Researcher: The target is RelE, the mRNA-degrading endonuclease of an Actinomycetota RelBE toxin-antitoxin system: MTEGEPYELVLTPPATRALRDKLPEPVAVAVIEFLTTALIGNPQRVGKALRDDLAGIWSARRGTYRVLYRINEAQREVVVLRIEHRRDVYRPF

The starting antibody Fv, with heavy (HC) and light (LC) chains each numbered sequentially, is: VH: QVQLVQSGAEVKKPGASVKVSCKASGYHFKAYDINWVRQAPGQGLEWMGEIIIFLNETYYDEKFQGRVTMTRDTSISTAYMELSRLRSDDTAVYYCARSVYKPSSPIDYWGQGTTVTVSS VL: DIQMTQSPSFLSASVGDRVTITCRASQSISDSLAWYQQKPEKAPKRLIYKASTLDSGVPSRFSGSGSGTEFTLTISSLQPEDFATYYCQQKKDNLSTFGQGTKLEIK

Backbone model:
């Protein structure tokens, strides 16, 4: 199994506001666990690169939430742009 | 069971520094913040600051700016508080305490406390 | 900084009494307030968070109310084990303060 150094994690203001103010507490804790384990470990594997007007942005979905992020390979960072939460897992984002 | 186990009591002279450790278990260390709170003998609780574990960001009460440093080692689930240029009025019990990254749910679990005595 | 004024500083009461402790913030903190109980030589224990949410395992005789700047902790029927010091705590903008405490003693 190939291992690389974990990426550094960067939150934008919208992501911070979601975690602190908008998400329910259990969801916010679950998101932080995802960000600090799977996401920074292998951001290309846990999400999908978006296309067209969203080129350069990635999306990772976990149950009732998804994380939109950018990968800065030069700085080895994952920049979290937005965190979205839906109570109905079948509803499109 | 959430547990925060702190290092043992310290006796220091004025001008010295003290570094208190706080080892966390029973939860995902990176998903929560660690606060440091002290209580001088017979006095109330005094918030000193916090470290946001997953961001490695610190926020200090103005009273302690320039004298306090809060750090963490995520590989051993341990937070540290170092207070420098100690004075006799720094004699207190020092607590580490966990909180979620949401302000509506302040400190939920406390360590057992570490007595620091500063005497000439 | 946000100042928390807790009243009364000292309260003497009998078992079975209803007691009320108040915290006032110098500016609005919404519902970002918690209440703690501390017994001598012990770490504090959280009773209430988010102004009114009772923590797991805390007896139902404890209740919290308020939002904005005025907050109240109520013990509906005081028990012998409730004689302790009580603190409120606020959090805003990654900074926090405690009220000065209320010592509740047996009459």
């Amino acid at each position: 199994m190939t291992e690389g150094e974990p990426y550094e994690l960067v939150l934008t203001p919208p992501a911070t506001r979601a975690l602190r103010d908008k998400l329910p507490e259990p969801v916010a804790v679950a998101v932080i666990e995802f960000l600090t384990t799977a996401l920074i470990g292998n951001p290309q594997r846990v999400g999908k690169a978006l296309r067209d007007d969203l080129a350069g942005i990635w999306s990772a979905r976990r149950g009732t939430y998804r994380v939109l992020y950018r990968i800065n390979e030069a700085q080895r960072e994952v920049v979290v742009l937005r965190i979205e939460h839906r109570r109905d897992v079948y509803r499109p984002f | 069971q959430v547990q925060l186990v702190q290092s043992g009591a310290e006796v220091k002279k004025p001008g010295a520094s003290v570094k208190v450790s706080c080892k966390a278990s029973g939860y995902h260390f990176k998903a929560y913040d660690i606060n440091w709170v002290r209580q001088a003998p017979g006095q109330g609780l005094e918030w000193m600051g916090e470290i946001i574990i997953f961001l490695n960001e610190t926020y200090y009460d103005e009273k302690f700016q320039g004298r306090v440093t809060m750090t963490r080692d995520t590989s051993i689930s341990t937070a540290y508080m170092e207070l420098s240029r100690l004075r006799s009025d720094d004699t207190a019990v020092y607590y580490c305490a966990r909180s979620v990254y949401k302000p509506s749910s302040p400190i939920d679990y406390w360590g057992q406390g570490t007595t620091v005595t500063v005497s000439s | 900084d946000i100042q928390m004024t807790q009243s009364p500083s000292f309260l003497s009461a009998s078992v079975g009494d209803r007691v009320t402790i108040t915290c006032r913030a110098s500016q609005s903190i919404s519902d970002s307030l918690a209440w703690y109980q501390q017994k001598p030589e012990k770490a504090p224990k959280r009773l209430i968070y988010k102004a009114s949410t009772l923590d797991s395992g805390v007896p139902s005789r404890f209740s919290g109310s308020g939002s904005g700047t005025e907050f109240t902790l109520t013990i509906s029927s005081l028990q012998p084990e409730d004689f302790a010091t009580y603190y409120c705590q606020q959090k805003k903008d990654n900074l926090s303060t405690f009220g000065q405490g209320t010592k509740l003693e047996i009459k």

Modeller: All structures and binding effects here are computed, not measured.

Researcher: What does HC H28Y/K102N do?

Modeller: It is predicted to diminish binding. In CDR-H3, HC K102 hydrogen-bonds to the target backbone at R20 and L23; the shorter asparagine loses both bonds. HC Y28, in CDR-H1, keeps histidine's contacts with target E33 and T36, so losing lysine is the likelier cause.

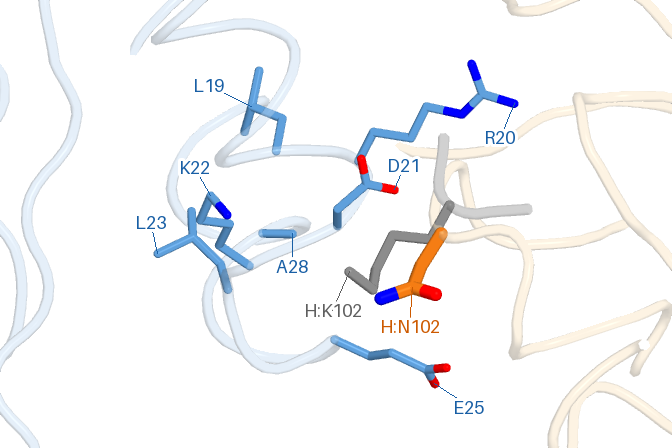
HC K102N near target R20, L23 and E25, with the old side chain gray, the new orange and target residues blue. Each close-up shows one of several predicted models, with close polar atoms joined by dashes; the text follows the consensus of the predictions, so the two can differ.

Researcher: And HC V100L/K102F?

Modeller: Predicted binding diminishes sharply, and the candidate has no reliable pose. HC V100 normally rests against target E25. Leucine adds bulk there, while phenylalanine cannot donate lysine's hydrogen bonds; either could matter.

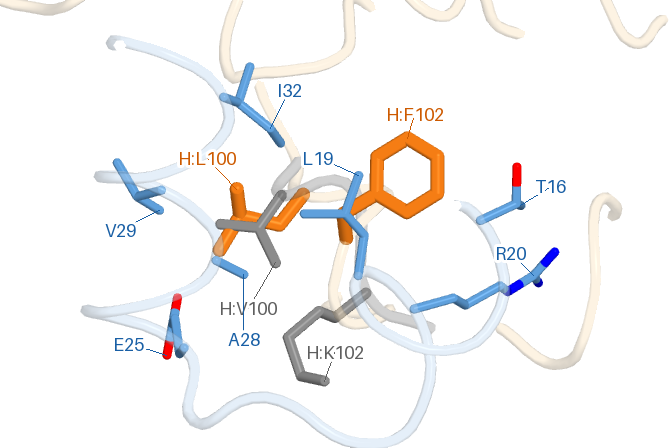
HC V100L/K102F with target R20, E25 and A28.

Researcher: What about HC Y32F/F54Y/L55H with LC Y49F?

Modeller: These swaps are predicted to diminish binding. In CDR-H2, HC F54 nestles among target L9, L11, I32 and T36. The pose shifts, and tyrosine keeps only L11, adding a bond to its backbone. HC H55 loses leucine's L11 packing, HC F32 moves from target V29 to I32, and framework LC F49 loses a glancing contact with target E25. New salt bridges elsewhere apparently fail to compensate.

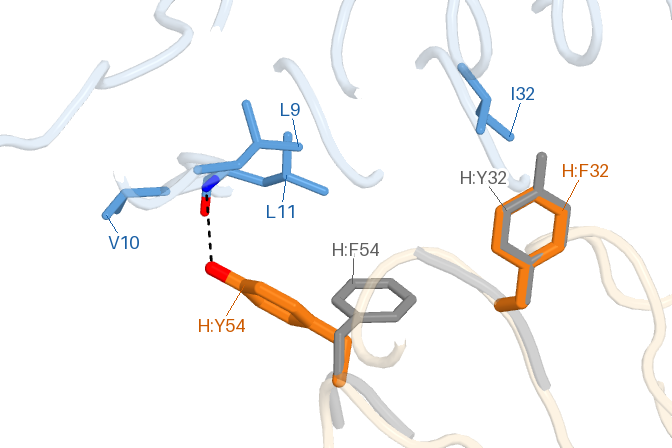
HC Y32F/F54Y near target L9, L11 and I32, with the old binder laid onto the new pose.

Researcher: How does HC F54M/V100A fare?

Modeller: It is predicted to diminish binding greatly, leaving its placement uncertain. Flexible methionine may fill the hydrophobic patch less well than a ring, and alanine offers target E25 less surface.

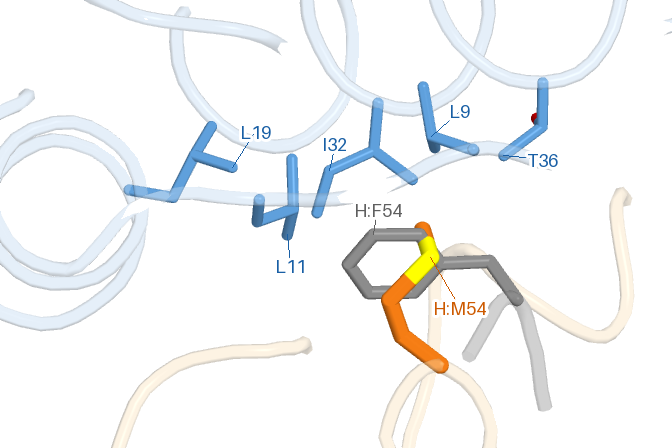
HC F54M with target L9, L11, I32 and T36.

Researcher: And HC F54D with LC N94L?

Modeller: Modelled binding diminishes steeply, with no dependable pose. Aspartate would bring charge into that greasy patch, while leucine cannot reproduce the hydrogen bond from LC N94, in CDR-L3, to target R20.

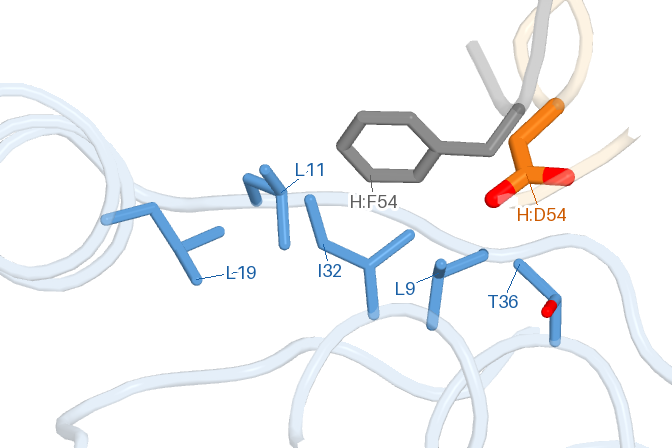
HC F54D near target L9, L11 and I32, with the candidate laid onto the earlier pose.

Researcher: What happens with HC Y32W/P103R?

Modeller: This pair is predicted to boost binding and becomes the template. Where HC P103 simply leaned on target R20, arginine forms a salt bridge with target D21 and a backbone-to-backbone hydrogen bond with R20. Proline lacks the backbone NH to donate such a bond. These gains plausibly outweigh having two arginines close together. HC W32 still contacts target V29, and neither swap is isolated.

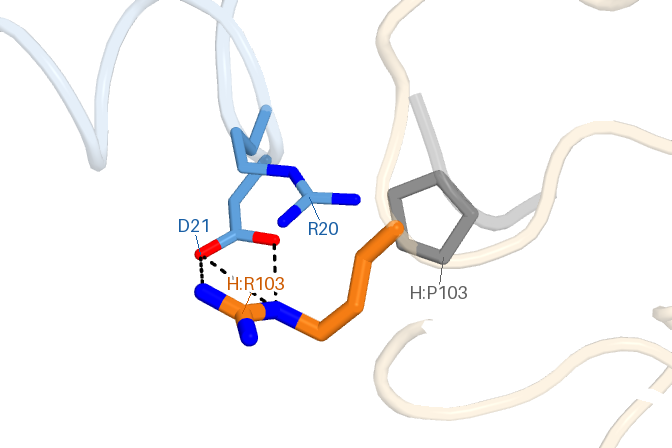
HC P103R beside target R20 and D21.

Researcher: From there, HC K30Q/W32Y?

Modeller: A boost in binding is predicted, so both CDR-H1 swaps join the template. HC Q30 meets target T36 as lysine did, and the restored HC Y32 still meets target V29. The contacts don't explain the gain, though tryptophan appears dispensable.

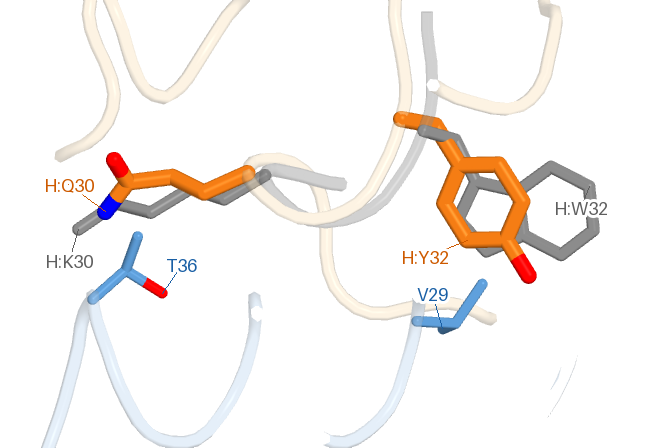
HC K30Q/W32Y with target V29 and T36.

Researcher: What of HC Y32L/F54Y/V100I/R103L?

Modeller: Binding is predicted to diminish greatly, and no pose is trustworthy. Leucine cannot keep the salt bridge to target D21, but three packing residues also change, so the cause is unresolved.

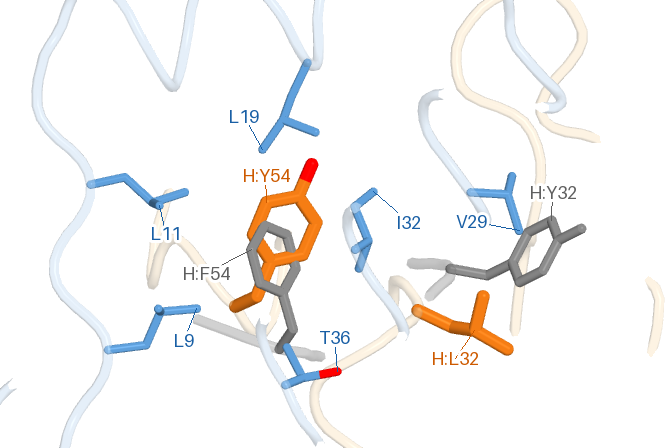
HC Y32L/F54Y with target L11, V29 and I32.

Researcher: And HC S104T with LC T53N?

Modeller: That candidate is predicted to diminish binding. These CDR-H3 and CDR-L2 positions make no lasting target contact before or after. HC S105 even gains a hydrogen bond to target E25, so the contacts leave the decline unexplained.

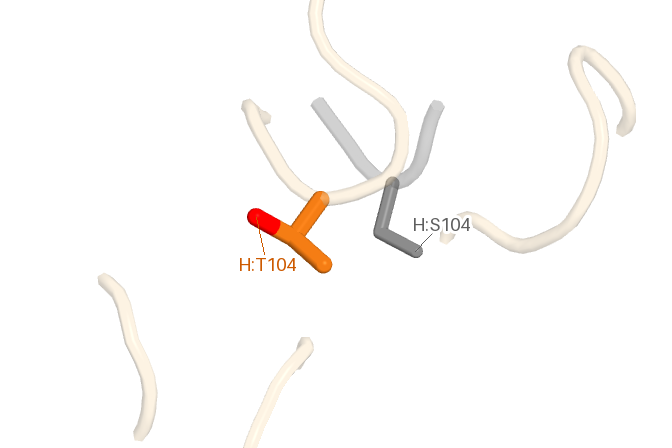
HC S104T, with no target residue close enough to draw.

Researcher: What does HC K102N/R103Y give?

Modeller: Strongly diminished binding is the prediction. In the template, HC K102 bonds to the backbones of target L19, R20 and L23; asparagine reaches only L23. HC Y103 preserves the backbone bond to R20 but loses the salt bridge to target D21. Both positive charges may matter here.

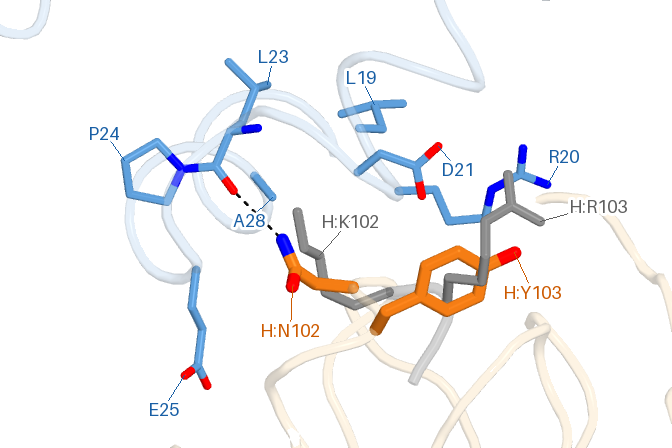
HC K102N/R103Y near target L19, R20, D21 and L23.

Researcher: How about HC E57Q/P106H with LC D93E/L95S?

Modeller: Together they are predicted to boost binding, giving a new template. LC E93, longer than aspartate, just grazes target R20. The other swaps, in CDR-H2, CDR-H3 and CDR-L3, have no persistent target contact either way. Altered loop shape or charge might contribute, but the contacts offer no clear reason.

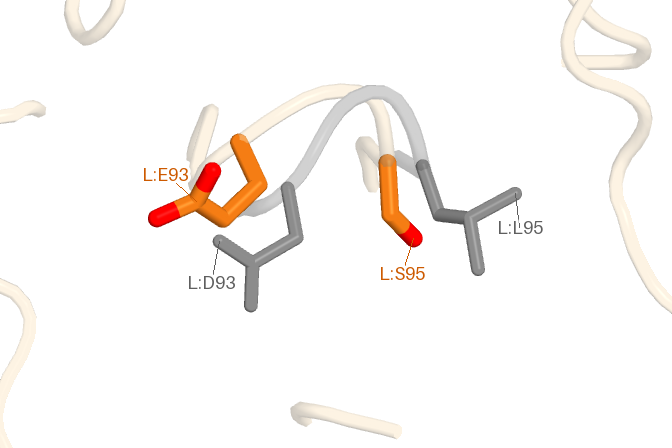
LC D93E/L95S, with no target residue near enough to show.

Researcher: And HC Q30Y with LC E93W?

Modeller: Expected binding diminishes substantially. Tyrosine still lies against target T36, and tryptophan only brushes target R20, as glutamate did. The larger rings gain no new partners, but why the loss is so large is unclear.

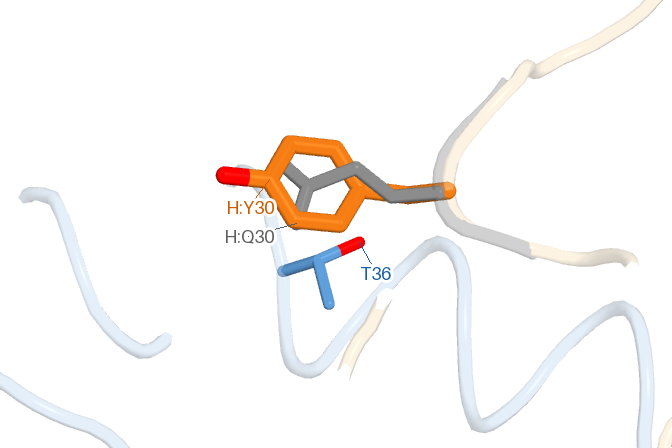
HC Q30Y beside target T36.

Researcher: What follows from HC Q30K/V100P/K102R/R103P?

Modeller: They are predicted to diminish binding severely. HC K30 and HC R102 add bonds to the target backbone, and HC P100 stays against target E25. However, HC P103 gives up the target D21 salt bridge and R20 backbone bond, and LC N94 loses its R20 bond. Those losses may dominate; extra bonds elsewhere guarantee nothing.

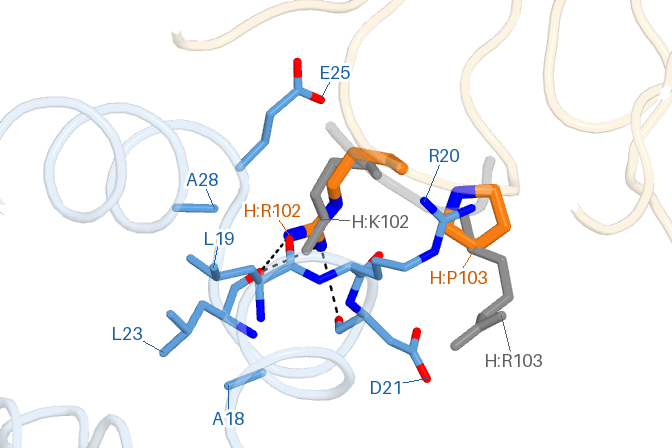
HC K102R/R103P with target L19, R20, D21 and L23.

Researcher: And HC Q30T/A31V/F54E/R103I?

Modeller: Computed binding diminishes greatly, without a credible pose. Glutamate would put charge on the hydrophobic patch, isoleucine cannot pair with target D21, and valine might crowd target I32 where HC A31 fits. Their separate effects are unknown.

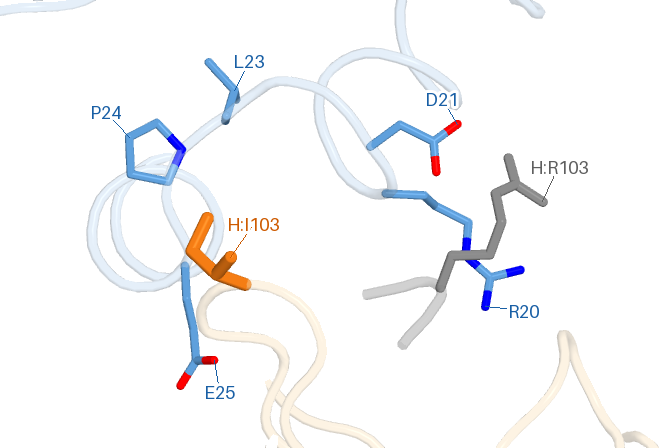
HC R103I near target R20 and D21, with the candidate laid onto the earlier pose.

Researcher: What about HC V100T/S104T?

Modeller: Predicted binding is essentially unchanged, so the template stays. HC T100, similar in shape to valine, keeps its target E25 contact, adds a hydrogen bond to it and reaches target V29. HC T104 still has no steady contact, while HC K102 trades its backbone bond with target L19 for one with D21.

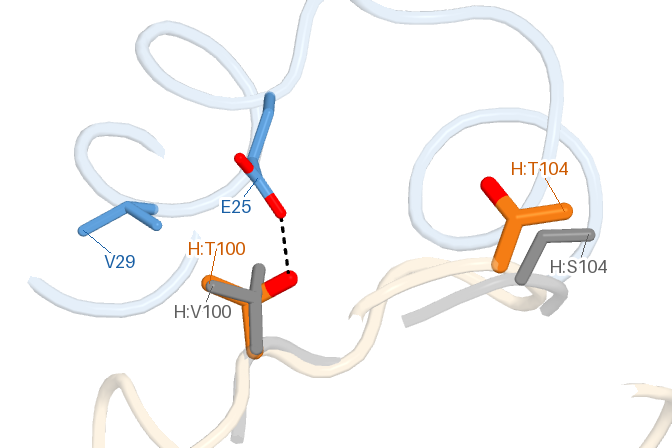
HC V100T/S104T with target E25 and V29.

Researcher: How does HC Y101Q/R103W do?

Modeller: It is predicted to diminish binding sharply. The HC Y101 ring spans target L19, R20 and I32; glutamine bonds to R20 and keeps I32 but loses L19. HC W103 retains the backbone bond without the salt bridge to target D21. A new bridge from HC D33 to target R20 seems insufficient compensation.

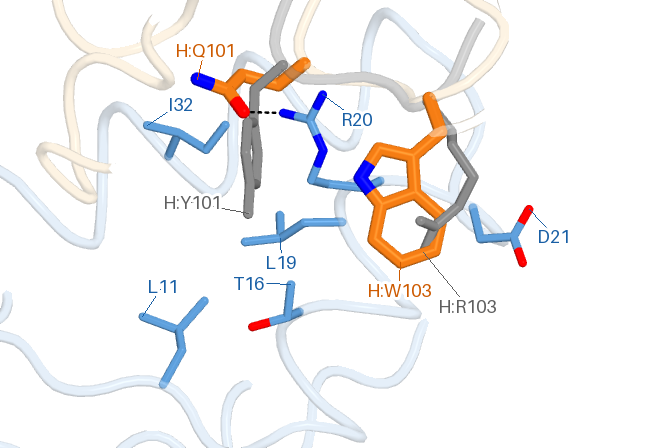
HC Y101Q/R103W near target L19, R20, D21 and I32.

Researcher: And HC A31G/L55V?

Modeller: Binding diminishes greatly in the prediction. Without alanine's methyl group, HC G31 scarcely reaches target I32, while HC V55 still contacts target L11. Lost packing and a looser CDR-H1 are plausible causes, though the shorter valine may contribute.

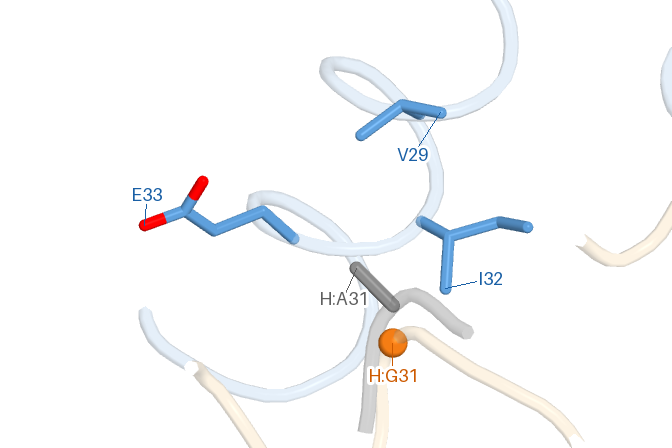
HC A31G with target V29, I32 and E33.

Researcher: Which candidate comes out best overall?

Modeller: The template carrying HC K30Q/E57Q/P103R/P106H and LC D93E/L95S. It is predicted to boost binding greatly over the start, with a confidently modelled interface: VH: QVQLVQSGAEVKKPGASVKVSCKASGYHFQAYDINWVRQAPGQGLEWMGEIIIFLNQTYYDEKFQGRVTMTRDTSISTAYMELSRLRSDDTAVYYCARSVYKRSSHIDYWGQGTTVTVSS VL: DIQMTQSPSFLSASVGDRVTITCRASQSISDSLAWYQQKPEKAPKRLIYKASTLDSGVPSRFSGSGSGTEFTLTISSLQPEDFATYYCQQKKENSSTFGQGTKLEIK

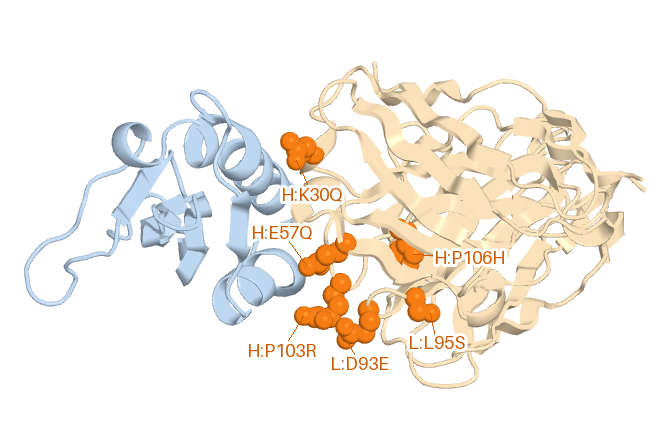
The final complex, with the target pale blue, the binder pale orange and side chains differing from the start as orange spheres.

Researcher: What does this target want from a binder?

Modeller: The predictions favor hydrophobic cover for the target's L9/L11 strand and neighbouring helices: phenylalanine at HC 54, leucine at HC 55, tyrosine at HC 101 and alanine at HC 31. Nearby, HC H28, Q30 and Y32 line the target helix from V29 to T36. The polar region favors lysine at HC 102 to reach the target backbone, arginine at HC 103 to pair with target D21, and LC N94 to bond with target R20. HC 100 appears to accept compact valine or threonine.

Because swaps come in groups, individual preferences remain inferences. Still, the predictions argue against replacing HC F54, especially with an acid, replacing HC K102 or R103, trimming the hydrophobic contacts, or adding bulky rings at HC 30 and LC 93 together.